Researcher: The target is ribonuclease P protein component 1 from Euryarchaeota: MSARKILAVLRSGIIGKEVEVLASPDPSLIGVRGEVIDETRKTLKILRGSKAVVLAKENVVLLIDGLRVDGKLLLGRPEERLKKRYRI

The starting nanobody is: QVQLVESGGGLVQAGGSLRLSCTASGYLSSLDLLAWYRQAPGKERELVAAILRNGAAAYADSVKGRFTISRDNTKNTVSLQMDSLKPEDTAVYYCNAIRAEDDPADDEEFWGQGTQVTVSS

In silico complex, binder last:
Amino acid sequence: MSARKILAVLRSGIIGKEVEVLASPDPSLIGVRGEVIDETRKTLKILRGSKAVVLAKENVVLLIDGLRVDGKLLLGRPEERLKKRYRI
Amino acid sequence: QVQLVESGGGLVQAGGSLRLSCTASGYLSSLDLLAWYRQAPGKERELVAAILRNGAAAYADSVKGRFTISRDNTKNTVSLQMDSLKPEDTAVYYCNAIRAEDDPADDEEFWGQGTQVTVSS
């Protein structure tokens, strides 16, 4: 995975990506894997089999495409989190 | 144009530590994504770590908590702290930066010249 692909994920969002929870303050979430089916400013919803699991972005470390990603990297909505006029 | 210059490479024994630095000639705060890559002989260049403007980071699983990327906008530098070094970490390490534009086709990407890291067993 490349820096350009990280940028693409930030722009388009993470819906459709397979993720695994590597770290969480809730130990029952560690090891949970699923496809991301929804993304808000502060949360991800992943599908684990037939059940949805909601993750707080700021509280997790995720495995995504071979990267250990601090969930804080994904904070904000895809359409707004790279726009320069919002970062003042 | 942004110029990136790496420093801090060298020879170190396995289990040791090394800190790489990369200094930008422009404003580091104008760059959206900063990264370190490495390329070992005979291998493709691979992403090691990346850091956003807000300080959030991503790491290759192969470095597994041994490396820490950081940025200091006051010194206009991005750094890679490398601990518990292994011979497999031997590579040329490259600083990379991307300025993201509204149209992704206009993104600007900058590369340093590279710095050699050699880890002896």

How does it sit?

Modeller: All structures and binding effects here are computed, not measured. Numbering is sequential along each chain, without an antibody scheme, and residues are the binder's unless I say target.

CDR2 runs along a target strand, with backbone hydrogen bonds from A57 to target D70 and Y59 to target R68. L33, Y37 and I98 meet the helix around target A3, while L47 and L52 cover nearby hydrophobic residues. D61, D107 and E109 form salt bridges with target R68, R11 and R4, respectively.

Researcher: What's the predicted binding outcome of A to T at position 57?

Modeller: An improvement, so T57 enters the working design. Both residues make the same backbone hydrogen bond with target D70, so the contacts don't explain the gain. Threonine's branched side chain may favor the extended backbone that strand pairing needs.

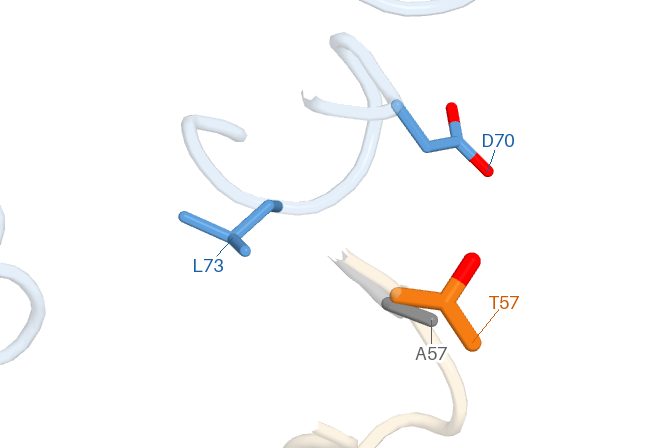
A to T at position 57 beside target D70 and L73, with the old side chain gray, the new one orange and target residues blue. Each close-up shows one of several predicted models, with close polar atoms joined by dashes; some don't hold up in repeat predictions, and the text doesn't count them.

Researcher: Claim: L to Y at position 33 with L to E at position 52 improves predicted binding. Agree or disagree?

Modeller: Disagree; it is predicted to bind far worse. L33 rests against target A3, I6 and L7, and L52 against target L10 and L73. The variant cannot be placed reliably. Extra bulk or a buried charge could spoil this hydrophobic patch, but the round doesn't separate them.

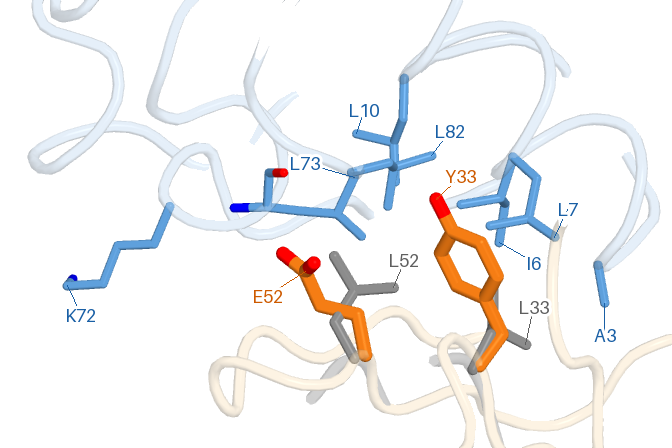
L to Y at position 33 and L to E at position 52, overlaid on the earlier pose near target I6, L7, L10 and L73.

Researcher: Does T to Q at position 57 enhance modelled binding?

Modeller: No, it reduces it sharply. The backbone bond to target D70 disappears, leaving glutamine only grazing target D70 and L73. A58, D61 and A100 also lose contacts. The longer side chain may unsettle the strand pairing.

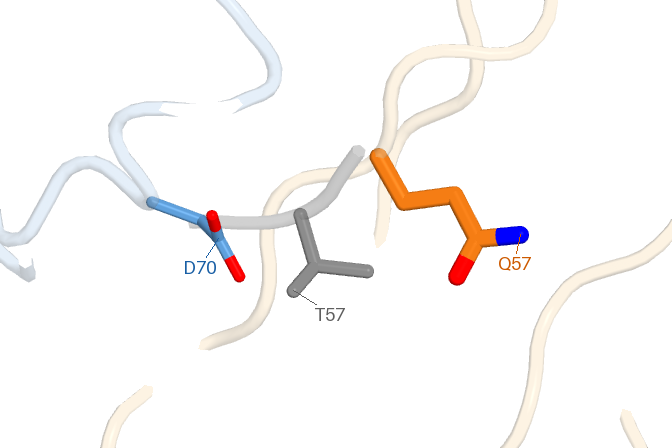
T to Q at position 57, with target D70.

Researcher: What's the computed effect on binding of A to I at position 58?

Modeller: A large reduction. Alanine sits against target V69, whereas isoleucine reaches target M1, I6 and L73. Both flanking backbone bonds, from T57 and Y59, are lost, suggesting that the bulk pries the strands apart.

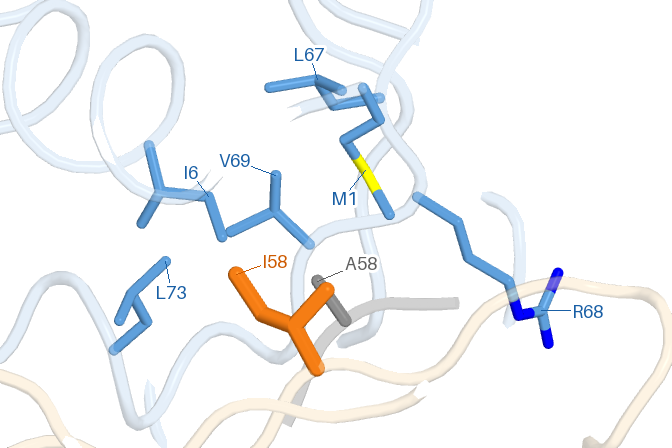
A to I at position 58, among target M1, I6, V69 and L73.

Researcher: Claim: A to K at position 58 beats the working design. Agree or disagree?

Modeller: Disagree; predicted binding is much weaker. No dependable pose emerges, so there are no new contacts to read. Lysine is probably too long, and too polar, for alanine's place against target V69.

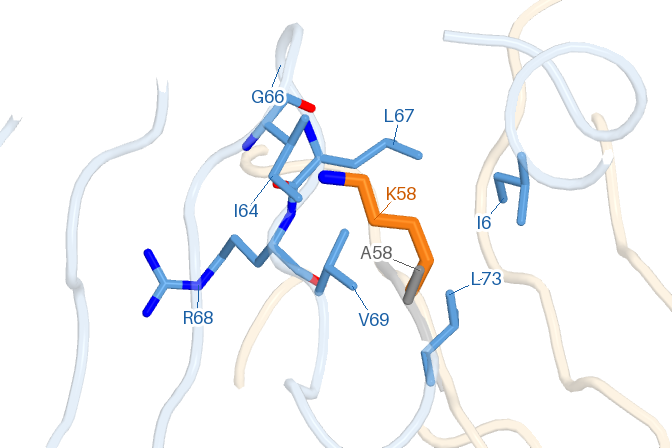
A to K at position 58, superimposed on the earlier pose near target I6, L67, V69 and L73.

Researcher: Does A to R at position 58 enhance predicted binding?

Modeller: No, it greatly reduces it. Arginine trades target V69 for target M1, I6 and R68, hydrogen bonding to the last one's backbone. Meanwhile, Y37 and L47 lose packing. Together, these substitutions suggest room for only a small side chain, and A58 stays.

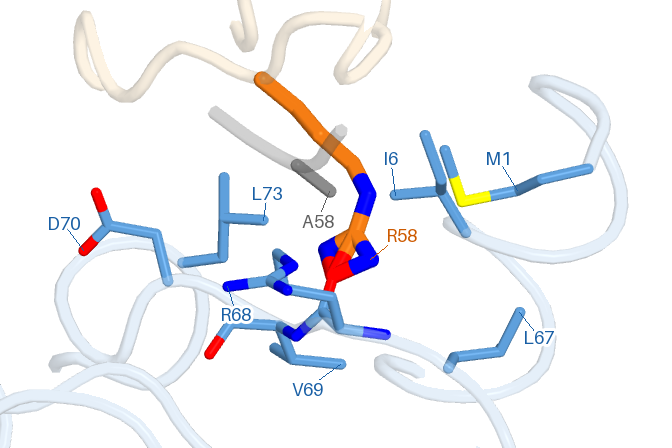
A to R at position 58, with target M1, I6, R68 and V69.

Researcher: What's the expected binding outcome of A to T at position 100 with E to S at position 101?

Modeller: An improvement, and both carry forward. T100 keeps alanine's backbone bond to target K84, adds another hydrogen bond there, and touches target L7. S101 retains glutamate's backbone bond to target R11, while I98 loses contact with target R4. Threonine's methyl and hydroxyl plausibly suit this mixed surface, but neither mutation can take sole credit.

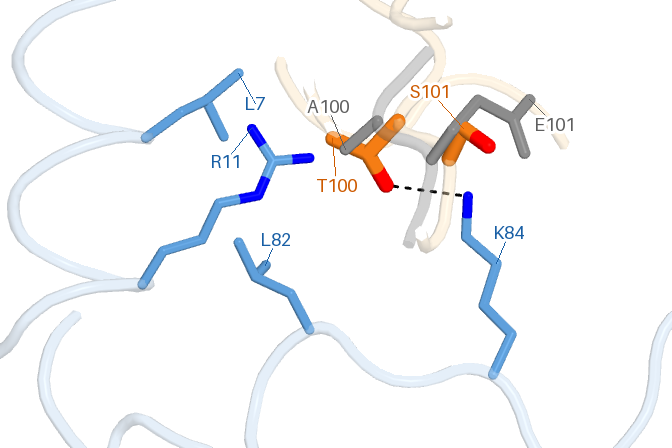
A to T at position 100 and E to S at position 101, with target L7, R11, L82 and K84.

Researcher: Claim: A to G at position 56 makes a better predicted binder. Agree or disagree?

Modeller: Agree, it is predicted to bind better, and G56 joins the working design. Alanine's packing against target K72 and L73 mostly disappears, but N54 gains a hydrogen bond to the backbone of target K72, and I98 regains target R4. Glycine's flexibility may let the CDR2 turn settle more favorably.

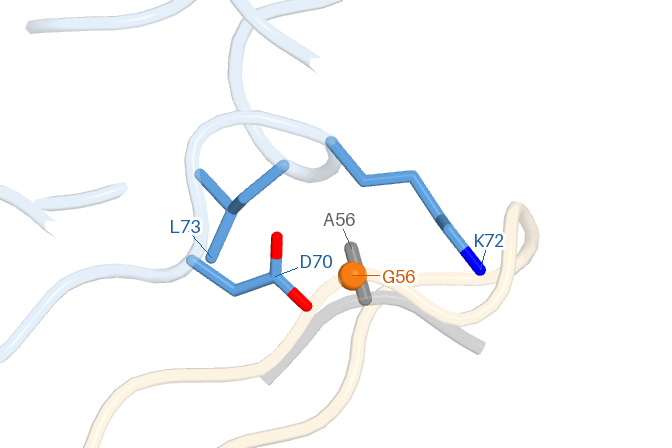
A to G at position 56, near target D70, K72 and L73.

Researcher: Does E to K at position 109 enhance computed binding?

Modeller: No, it reduces it. Glutamate lies against target R4 and forms a salt bridge, whereas lysine hardly reaches it. I98 also loses target A3 and R4. Replacing an attractive charge with a repulsive one is the likely cause.

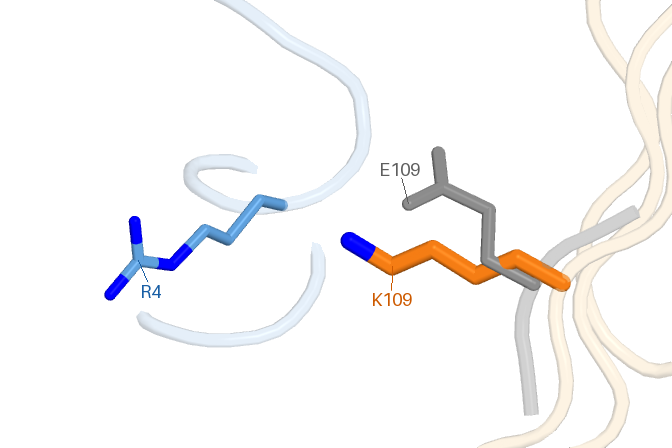
E to K at position 109, with target R4.

Researcher: What happens to predicted binding with Y to F at position 59?

Modeller: No meaningful shift, so Y59 stays. The backbone bond with target R68 survives, and the hydroxyl appears dispensable. K64 no longer sits close to the like charge of target R68, without evident benefit.

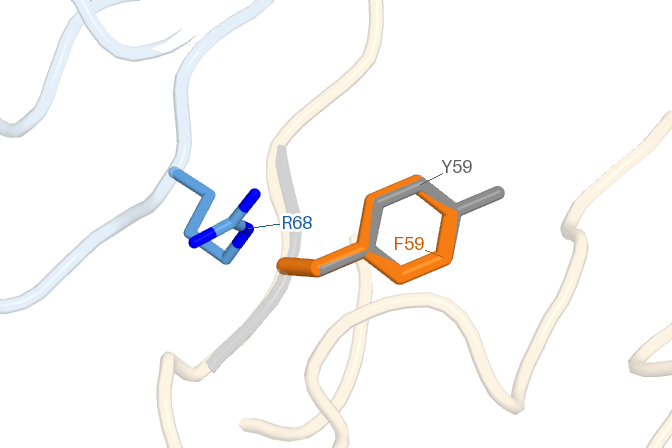
Y to F at position 59, with target R68.

Researcher: Claim: S to D at position 101 improves on the working design. Agree or disagree?

Modeller: Disagree; modelled binding is about equal, and S101 remains. Either residue bonds to target R11 through its backbone. Aspartate adds no salt bridge, which may be why its charge brings nothing.

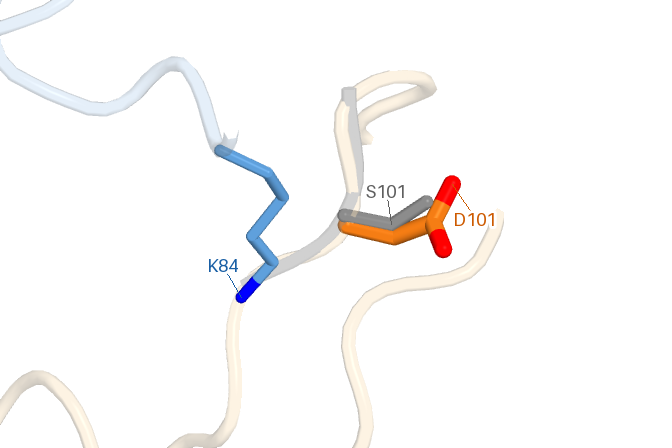
S to D at position 101, with target K84.

Researcher: Does D to K at position 102 enhance predicted binding?

Modeller: No, it is essentially unaltered, so D102 stays. Aspartate only brushes target K83 and K84. Lysine leans on target Y86, while L47 loses target M1. This charge reversal breaks no salt bridge, which may explain why it is tolerated.

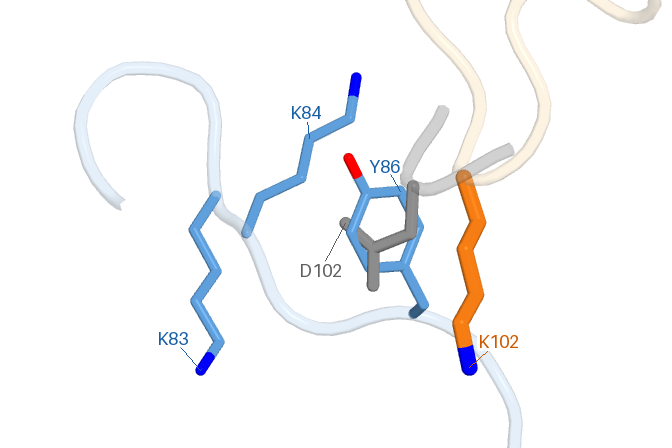
D to K at position 102, near target K83, K84 and Y86.

Researcher: What's the modelled binding outcome of I to P at position 98?

Modeller: A large reduction. Isoleucine covers target A3, R4 and L7, but proline keeps only the last. The binder shifts: L33 trades target A3 for L10, and L47 loses target M1 and S2. Proline's shorter reach and constrained backbone could both contribute.

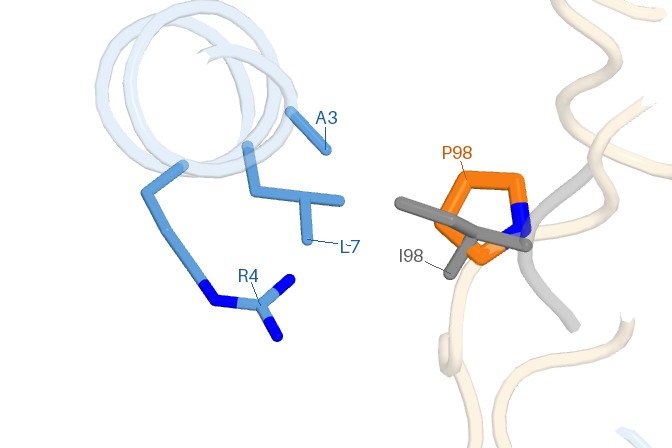
I to P at position 98, with target A3, R4 and L7.

Researcher: Claim: Y to I at position 59 strengthens predicted binding. Agree or disagree?

Modeller: Disagree; it comes out about equal, and the mutation isn't kept. The backbone bond to target R68 persists, though L47 loses target M1. As with phenylalanine, the backbone seems to matter more than the particular side chain.

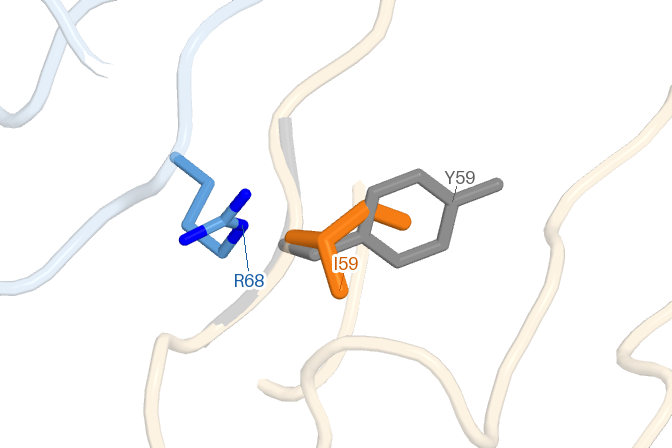
Y to I at position 59, with target R68.

Researcher: Does L to K at position 33 enhance expected binding?

Modeller: No, it reduces it severely. Leucine nestles against target A3, I6 and L7, while the lysine variant has no trustworthy pose. Burying a charge against those nonpolar side chains is probably costly.

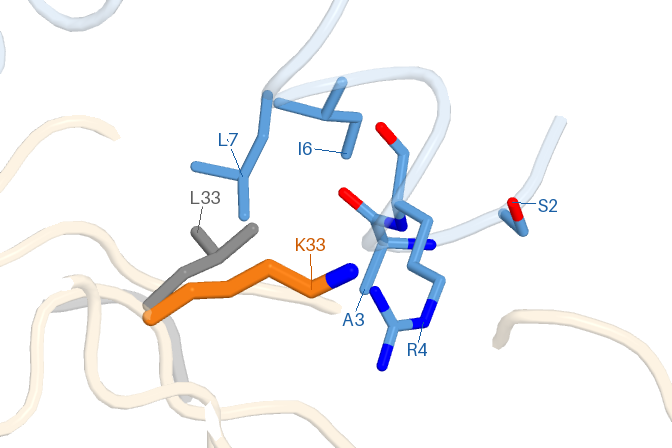
L to K at position 33, overlaid on the earlier pose near target A3, R4, I6 and L7.

Researcher: What's the predicted binding outcome of S to L at position 101?

Modeller: No meaningful shift, so serine stays. The backbone bond to target R11 holds; T100 gains contact with that arginine, and L47 loses target M1. Position 101 appears tolerant because it engages through its backbone.

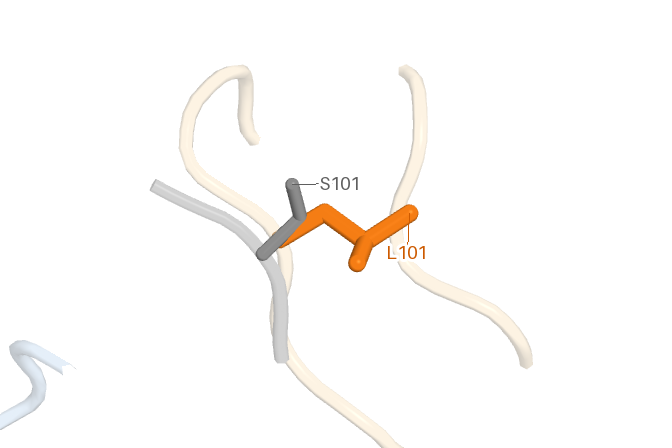
S to L at position 101, with no target residue near enough to draw.

Researcher: Which design is best overall?

Modeller: The one carrying G56, T57, T100 and S101, predicted to bind far better than the start: QVQLVESGGGLVQAGGSLRLSCTASGYLSSLDLLAWYRQAPGKERELVAAILRNGGTAYADSVKGRFTISRDNTKNTVSLQMDSLKPEDTAVYYCNAIRTSDDPADDEEFWGQGTQVTVSS

Its interface is modelled with confidence. In this structure, T100 still touches target L7 but hydrogen bonds to target R87 instead of K84, so its polar partner is uncertain. Target R87 also forms a salt bridge with D32.

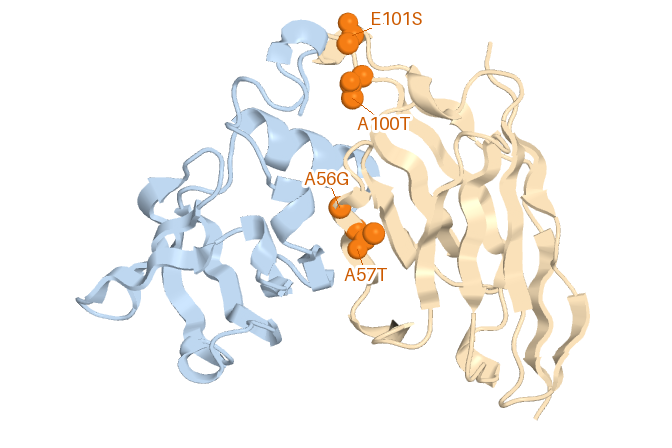
The whole final complex, with the target pale blue, the binder pale orange and side chains that differ from the start as orange spheres.

Researcher: What does this target want from a binder?

Modeller: The predictions favor intact backbone pairing with target R68 and D70, supported by glycine at 56, threonine at 57 and a small alanine at 58. They favor aliphatic cover for the target helix from L33 and I98, and probably L52, which is never changed alone. Acidic residues face the target's arginines, with E109 the directly tested case. T100 and S101 are favored as a pair, while positions 59, 101 and 102 tolerate the single substitutions tried.

They argue against lysine at 33 or 109, tyrosine at 33 combined with glutamate at 52, glutamine at 57 and proline at 98. They also argue against bulk at 58, even when it reaches more target residues.